The target was a DUF6894 domain-containing protein from Methylobacterium, or possibly just one domain of it. The site combined an extended loop with neighbouring strand and helix residues.

Target sequence: MPTRLYRFHCTDGHDLVADLRGKRLPTVALVRMHAERVALKLMRGGGKLDWSAWQVDVYDATGRPVTSKPFTDLLR

The binder was a 117-residue nanobody, numbered sequentially along its chain rather than by an antibody scheme.

Starting sequence: EVQLVESGGGLVQPGGSLRLSCAASGGGFNFGSYGWFRQAPGKEREFVAAITPLLGSTAYADSVKGRFTISADNSKNTAYLQMNSLKPEDTAVYYCAKLNANRGFDWGQGTLVTVSS

The predicted pose of the binder on its target:
Amino acid sequence: MPTRLYRFHCTDGHDLVADLRGKRLPTVALVRMHAERVALKLMRGGGKLDWSAWQVDVYDATGRPVTSKPFTDLLR
Amino acid sequence: EVQLVESGGGLVQPGGSLRLSCAASGGGFNFGSYGWFRQAPGKEREFVAAITPLLGSTAYADSVKGRFTISADNSKNTAYLQMNSLKPEDTAVYYCAKLNANRGFDWGQGTLVTVSS
């Protein structure tokens, strides 16, 4: 299957953790799985903080939004 | 709001090296994306390099690939730009910047790099 480029940015509305390279993935299911991995990586690297305002915003190569996932969905 | 302080600029011969530092204060260094931009006299400010420390991702302008390396030290809240094989056309004021959620930038004051015999 053809891969497409996606960018996985994280934000709490003030700070922006920008995905400068992106990742090529063939399916939306893998995009959603990778978004979870990015959020978990951020929480591990950022330590013990209140993550309740954070989310992963995923964009395609043209800058169009694809999906968005609040970090709180991963903590359930 | 973050405060950014650049250092490490100076006069260097062609082919030489310099390391620029960008010290961030005001919290949240790990949660930011930081870049270096430069502005030569009479020219518009241009992108040089960027890093997202927590994700380990980097980007470079084509004109500096292979010569410049951006890195970060999270324990010091500092981003670095290692500049090697410097050329006269690298002469500029170098600015550190933090990319904000609204896609604007918070800027440092700048540090002058002069590459000349």
């Amino acid at each position: 299957m053809p891969t497409r480029l996606y960018r996985f940015h994280c934000t709490d509305g003030h700070d922006l953790v920008a995905d400068l390279r992106g990742k090529r993935l063939p399916t939306v299911a893998l995009v959603r799985m990778h978004a979870e991995r990015v959020a978990l990586k951020l929480m591990r690297g950022g330590g013990k903080l209140d993550w309740s305002a954070w989310q992963v915003d995923v964009y395609d190569a043209t800058g169009r939004p694809v999906t968005s996932k609040p970090f709180t969905d991963l903590l359930r | 709001e973050v405060q950014l302080v650049e250092s490490g600029g100076g006069l260097v011969q062609p082919g030489g090296s310099l390391r620029l530092s960008c010290a961030a204060s005001g919290g949240g260094f790990n949660f930011g994306s930081y870049g270096w931009f430069r502005q030569a006299p009479g020219k518009e400010r241009e992108f040089v390099a960027a890093i997202t420390p927590l994700l380990g991702s980097t980007a470079y302008a084509d004109s500096v690939k292979g010569r410049f390396t951006i890195s970060a030290d999270n324990s010091k809240n500092t981003a670095y730009l290692q500049m090697n094989s410097l050329k006269p056309e690298d002469t500029a004021v170098y600015y550190c910047a933090k990319l904000n959620a609204n896609r604007g930038f918070d800027w440092g004051q700048g540090t002058l790099v002069t590459v000349s015999s």

Every structure and binding outcome here came from computational prediction, not measurement.

At the start, the binder's S33 and T52 hydrogen-bonded to the backbone of the target's loop, which ran from G13 to R21. The binder's F31 lay against a hydrophobic patch including the target's L49, W51 and W54, and its K98 formed a salt bridge with the target's D15. Each trial was built on, and compared with, the best design so far, called the baseline.

## Trial 1: N100L

Compared with the baseline, the binder carrying N100L showed a predicted gain in affinity. In CDR3, asparagine had grazed the target's H14 and L16, and leucine added only a light touch on D15. A greasier side chain may have suited this edge, but the contacts explained little, especially as the binder's F31 and T52 lost some packing. N100L was kept.

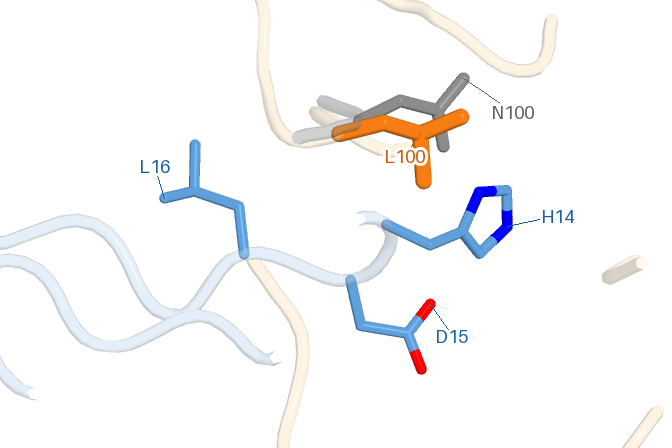
N100L beside the target's H14, D15 and L16, with the old side chain in gray, the new one in orange and target residues in blue. Dashes in these pictures mark polar contacts in a single prediction; the text follows the consensus of the predictions, so the two can differ.

## Trial 2: G56D/S57Q/L99I

In modelled binding, the G56D/S57Q/L99I variant was improved. In CDR2, S57 had hydrogen-bonded to the backbone of the target's L20. The longer glutamine kept that bond and added others to D19 and the R21 backbone. Position 56 made no lasting contact either way, and position 99 still only brushed the target's L16. Glutamine was the likeliest contributor, though it was not tested alone. All three were carried forward.

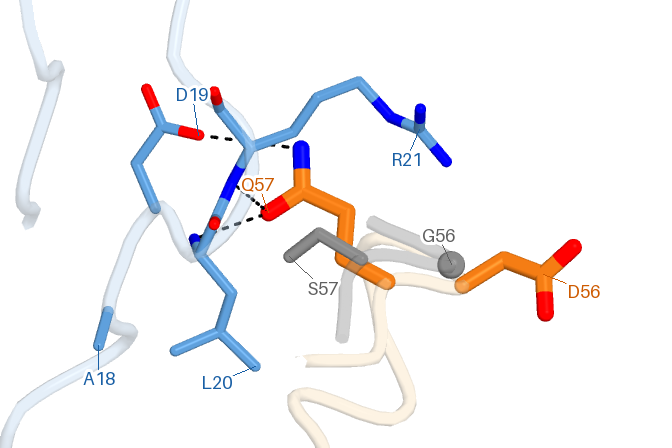
S57Q and G56D with the target's A18, D19, L20 and R21.

## Trial 3: L54A

The L54A form was predicted to perform better than the baseline. This CDR2 leucine had rested on the target's helix at L42 and G45, whereas alanine merely skimmed V17, K41 and L42. Meanwhile, the binder's F31 reached L42, and its S33 gained a hydrogen bond to the target's L16 backbone. Trimming the side chain may have let its neighbours settle better. L54A joined the baseline.

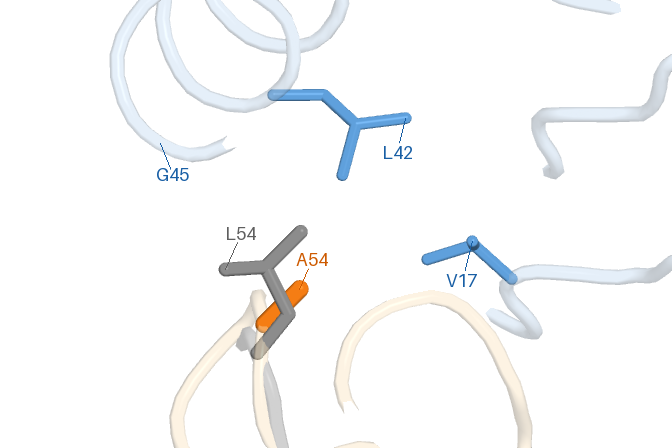
L54A near the target's V17, L42 and G45.

## Trial 4: I51L/A54L/T58A/L100S

I51L/A54L/T58A/L100S was predicted to make a much poorer binder. With leucine back against the target's L42, the two contacts that F31 and S33 had just gained disappeared. Serine at 100 gave up the packing that leucine now made against the target's H14, while positions 51 and 58 stayed marginal to L20. Undoing two earlier gains plausibly explained the drop, and the baseline stood.

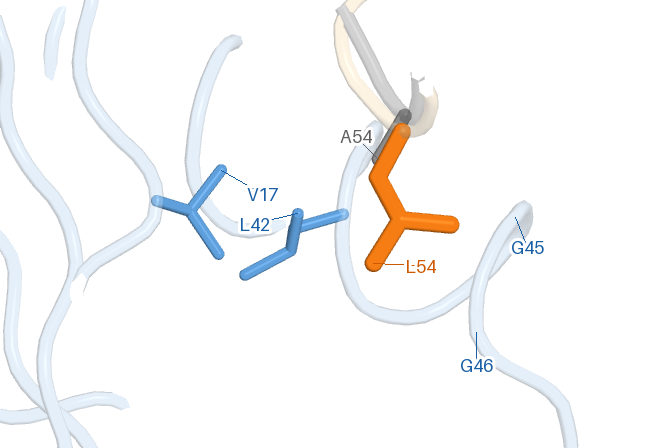
A54L with the target's V17, L42, G45 and G46.

## Trial 5: I51F/A54I/L55F/L100I

The binder carrying I51F/A54I/L55F/L100I showed essentially no change in predicted affinity. In CDR2, L55 had leaned on the target's V17, and phenylalanine extended this to A18, V38 and K41. I54 met the target's L42 and G45, I100 held on to H14, and F51 remained peripheral. However, the binder's S33 lost its hydrogen bonds to the target's L16, so gains and losses may have cancelled. None was adopted.

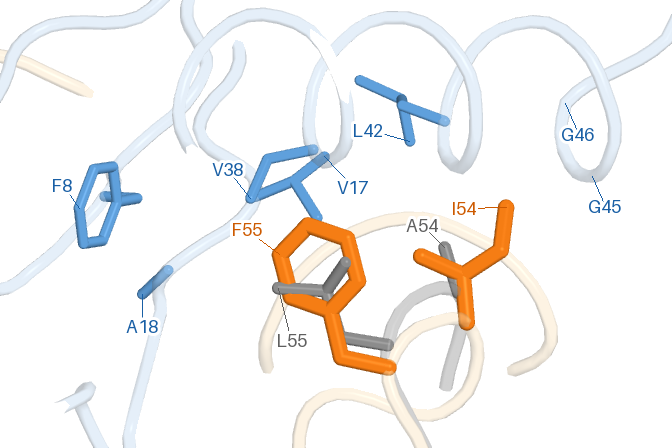
L55F and A54I among the target's F8, V17, A18, V38, L42, G45 and G46.

## Trial 6: F31L

Computed binding for the F31L variant was about unchanged. The CDR1 phenylalanine had covered the target's L42, G45, G46, L49 and W51, while leucine contacted L42, W51 and W54. This patch apparently accepted an aliphatic hydrophobe as well as a ring. F31 stayed.

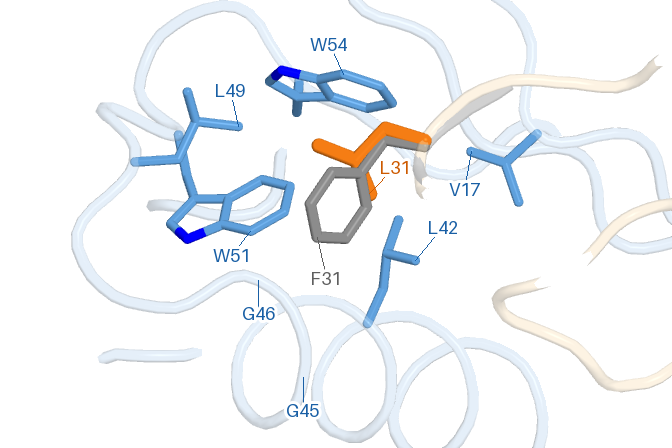
F31L with the target's V17, L42, G45, G46, L49, W51 and W54.

## Trial 7: T52P

The T52P form was expected to bind worse than the baseline. This CDR2 threonine had nestled against the target's V17, A18 and L20 and hydrogen-bonded to the A18 backbone. Proline, which cannot donate a hydrogen bond, kept only the L20 contact. Losing both the bond and the close fit probably accounted for the result, and T52 was retained.

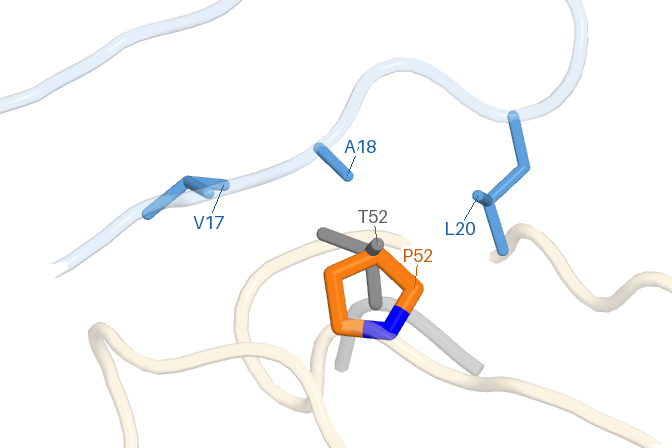
T52P beside the target's V17, A18 and L20.

## Trial 8: N30Y

N30Y was predicted to leave the binder about as good as before. The CDR1 asparagine had no consistent partner, and tyrosine only grazed the target's G45. The position seemed too peripheral for a ring to add much, so the baseline was unchanged.

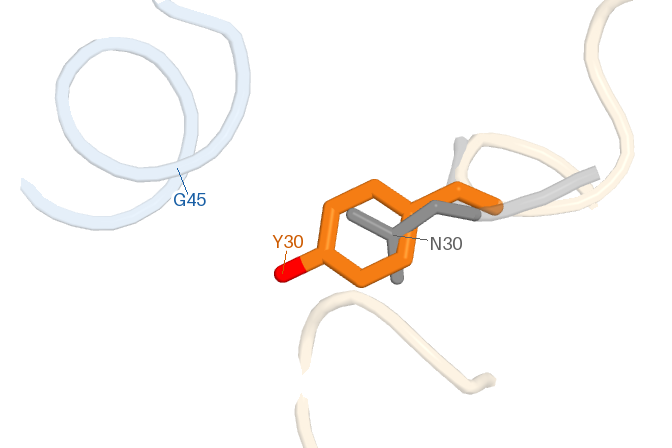
N30Y near the target's G45.

## Trial 9: L100G

The binder carrying L100G showed a loss of predicted affinity. Glycine gave up leucine's packing against the target's H14 and only brushed L16. Together with the first trial, this suggested that a sizeable hydrophobe helped here, although glycine might also have loosened CDR3. L100 remained.

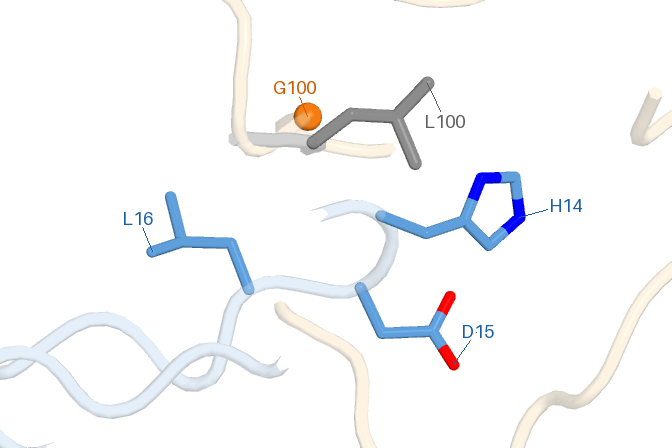
L100G with the target's H14, D15 and L16.

## Trial 10: G32A/S33K/A50D/D56E

In predicted binding, the G32A/S33K/A50D/D56E variant was severely impaired. No reliable complex emerged, so its contacts could not be read. In the baseline, S33 had bonded to the target's L16 and A18 backbone and A50 had sat against L20, while G32 and D56 made only glancing contacts. Charges at the two close-fitting positions were reasonable suspects, but neither was isolated. The set was dropped.

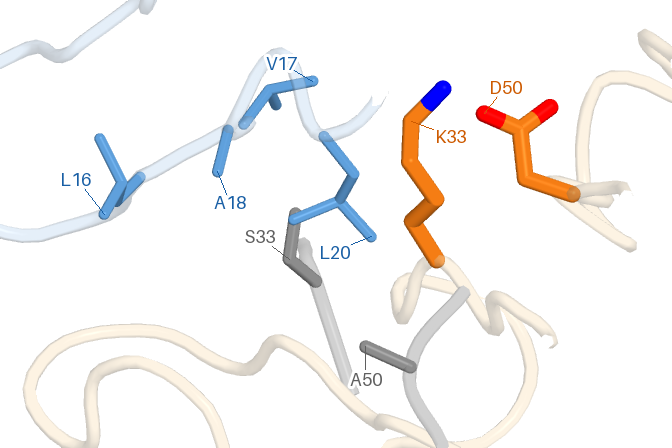
S33K and A50D with the target's L16, V17, A18 and L20.

## Trial 11: G32M/S33R/I99V

The G32M/S33R/I99V form was predicted to perform far worse than the baseline. Arginine kept the main-chain pairing with the target's L16 and lay over A18 and L20, but lost serine's other hydrogen bonds to the L16 and A18 backbone. M32 picked up the target's D15 and W54, and V99 stayed marginal. The extra packing probably could not replace a small hydroxyl at 33. Nothing was kept.

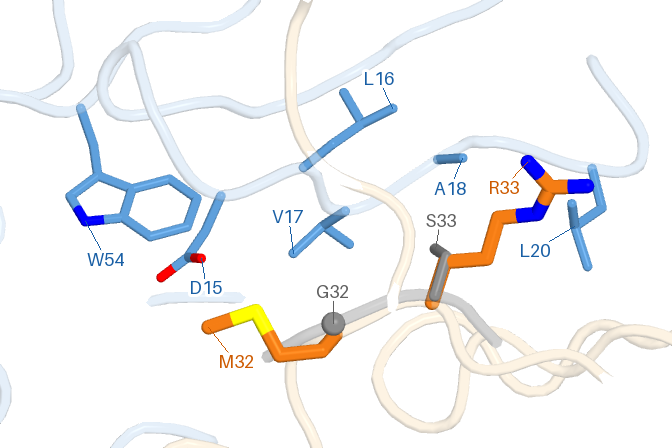
S33R and G32M with the target's D15, L16, V17, A18, L20 and W54.

## Trial 12: G32S/T52V/L55M/Q57N

G32S/T52V/L55M/Q57N was predicted to give a poorer binder. Valine preserved threonine's packing but had no hydroxyl for the target's A18 backbone. The shorter N57 bonded to the target's R21 but lost glutamine's bonds to D19 and L20. M55 added contact with the target's L42, and S32 touched the loop only lightly. The missing hydrogen bonds were the likely cost, and the baseline held.

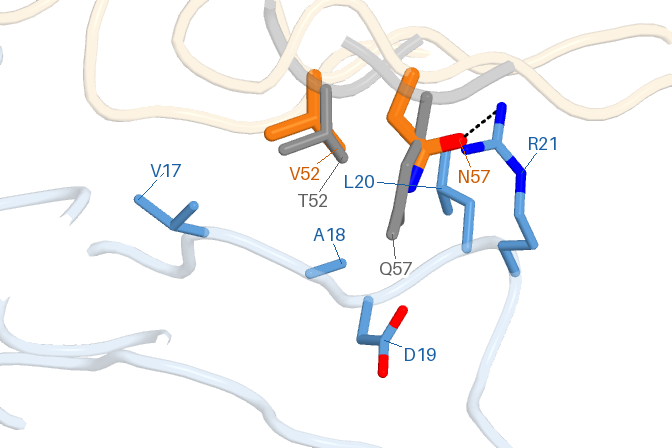
Q57N and T52V along the target's V17, A18, D19, L20 and R21.

## Trial 13: G32R

The binder carrying G32R showed no real change in computed affinity. Where glycine had skimmed the target's L16 and V17, arginine formed a salt bridge with D15. The binder's K98 already paired with that aspartate, so a second positive charge may have added little, and its L100 also lost packing against the target's H14. G32R was not adopted.

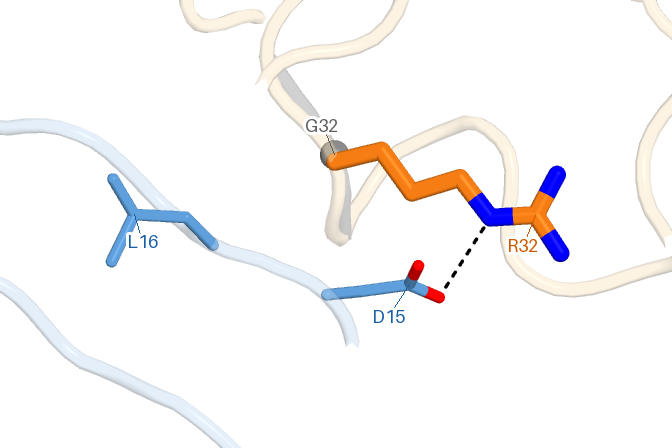
G32R beside the target's D15 and L16.

## Trial 14: S33P

Modelled binding for the S33P variant was greatly impaired. Proline still lay against the target's L16 and A18, but with neither a backbone NH nor a hydroxyl, it made none of serine's hydrogen bonds. As a lone replacement, it was the clearest evidence that this backbone pairing mattered, though proline may also have distorted CDR1. It was discarded.

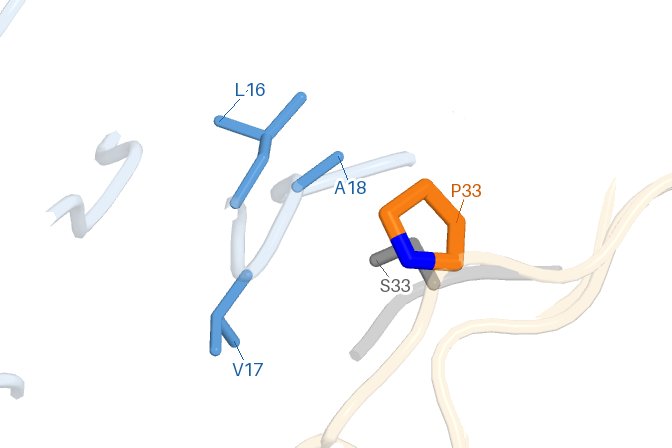
S33P against the target's L16, V17 and A18.

## Trial 15: N30Y/G32S/S33T/L55Y

The N30Y/G32S/S33T/L55Y form was predicted to outperform the baseline. Where leucine had rested on the target's V17 alone, Y55 also covered A18, D19, V38 and L42 and hydrogen-bonded to the F8 backbone, a bond the earlier phenylalanine had not made. T33 kept all of serine's bonds and added packing against A18. Y30 and S32 made little or no contact. Positions 55 and 33 were the probable sources of the gain, but could not be separated. All four were carried forward.

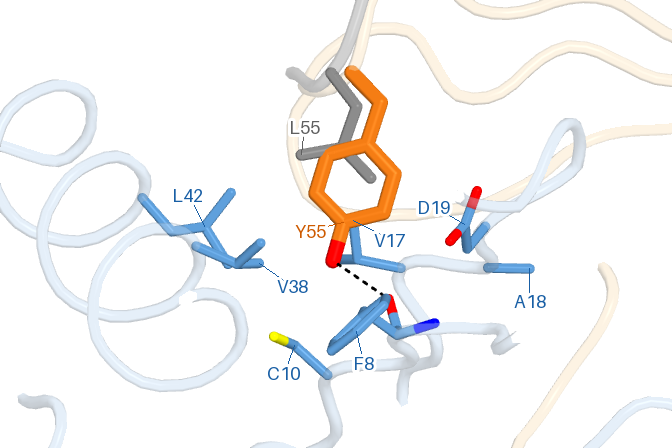
L55Y among the target's F8, C10, V17, A18, D19, V38 and L42.

## Trial 16: I51P

I51P was predicted to leave a far poorer binder, with no dependable placement on the target. Isoleucine had hardly met the target's L20, so lost contact was an unlikely explanation. Proline more probably disrupted the binder's strand leading into CDR2 and the adjacent T52. I51 stayed.

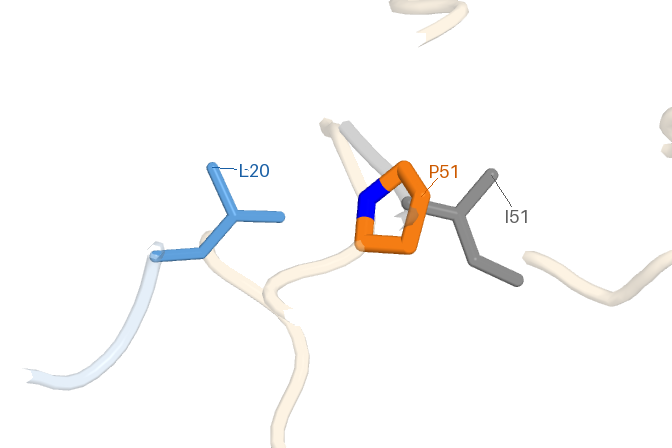
I51P near the target's L20, with the variant laid onto the earlier design's pose.

## Trial 17: S32W/T52V/Q57I/T58M

The binder carrying S32W/T52V/Q57I/T58M showed a large loss of predicted affinity. V52 retained only the target's L20, and I57 lay against L20 and R21 without any of glutamine's hydrogen bonds. The binder's Y55 also lost its bond to the target's F8, while W32 and M58 gained nothing from their bulk. Stripping polar groups from CDR2 probably did the damage, and the set was rejected.

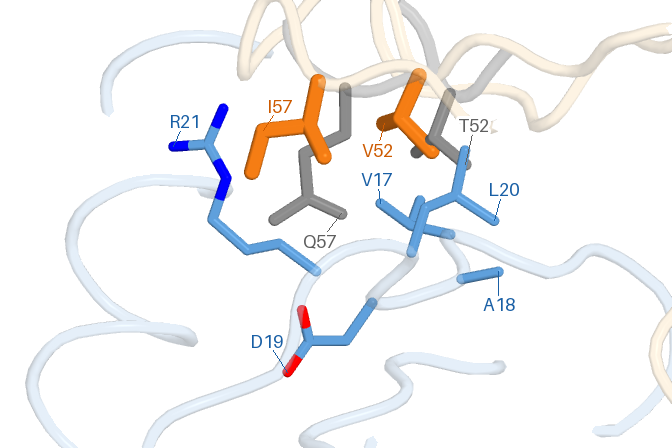
Q57I and T52V along the target's V17, A18, D19, L20 and R21.

## What the target wanted

The best design came from trial 15 and carried N30Y/G32S/S33T/L54A/L55Y/G56D/S57Q/L99I/N100L. It was predicted to bind far better than the start, with a confidently modelled interface.

Final sequence: EVQLVESGGGLVQPGGSLRLSCAASGGGFYFSTYGWFRQAPGKEREFVAAITPAYDQTAYADSVKGRFTISADNSKNTAYLQMNSLKPEDTAVYYCAKILANRGFDWGQGTLVTVSS

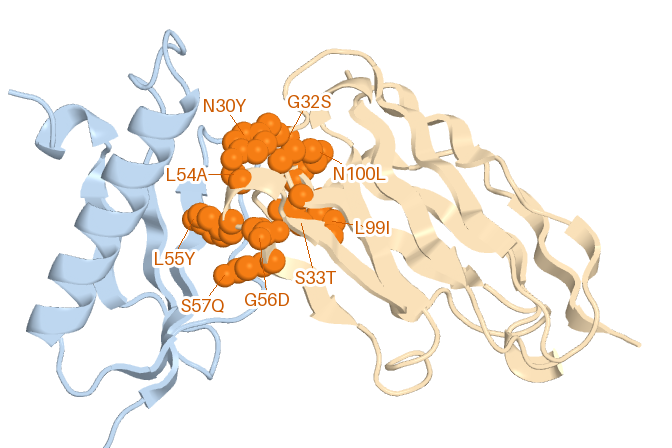
The whole final complex, with the target in pale blue, the binder in pale orange and side chains that differ from the start as orange spheres.

Above all, the predictions favored hydrogen bonds to the target's loop backbone from L16 to R21. On the binder, that meant serine or threonine at 33, threonine at 52 and glutamine at 57. Around these, they favored phenylalanine or leucine at 31 for the hydrophobic patch, alanine over leucine at 54, and leucine at 100 beside the target's H14. Tyrosine at 55 offered both broad packing and a hydrogen bond, though its support, like that for Q57, came from combined replacements. The binder's A50, K98 and A101 held the target's L20, D15 and H14 in the final model.

The predictions disfavored proline at binder positions 33, 51 and 52, and glycine at 100. Less directly, they argued against long charged residues at 33, a charge at 50, and purely hydrophobic side chains at 52 or 57. Extra contacts from positions 30 and 32 brought no predicted benefit on their own.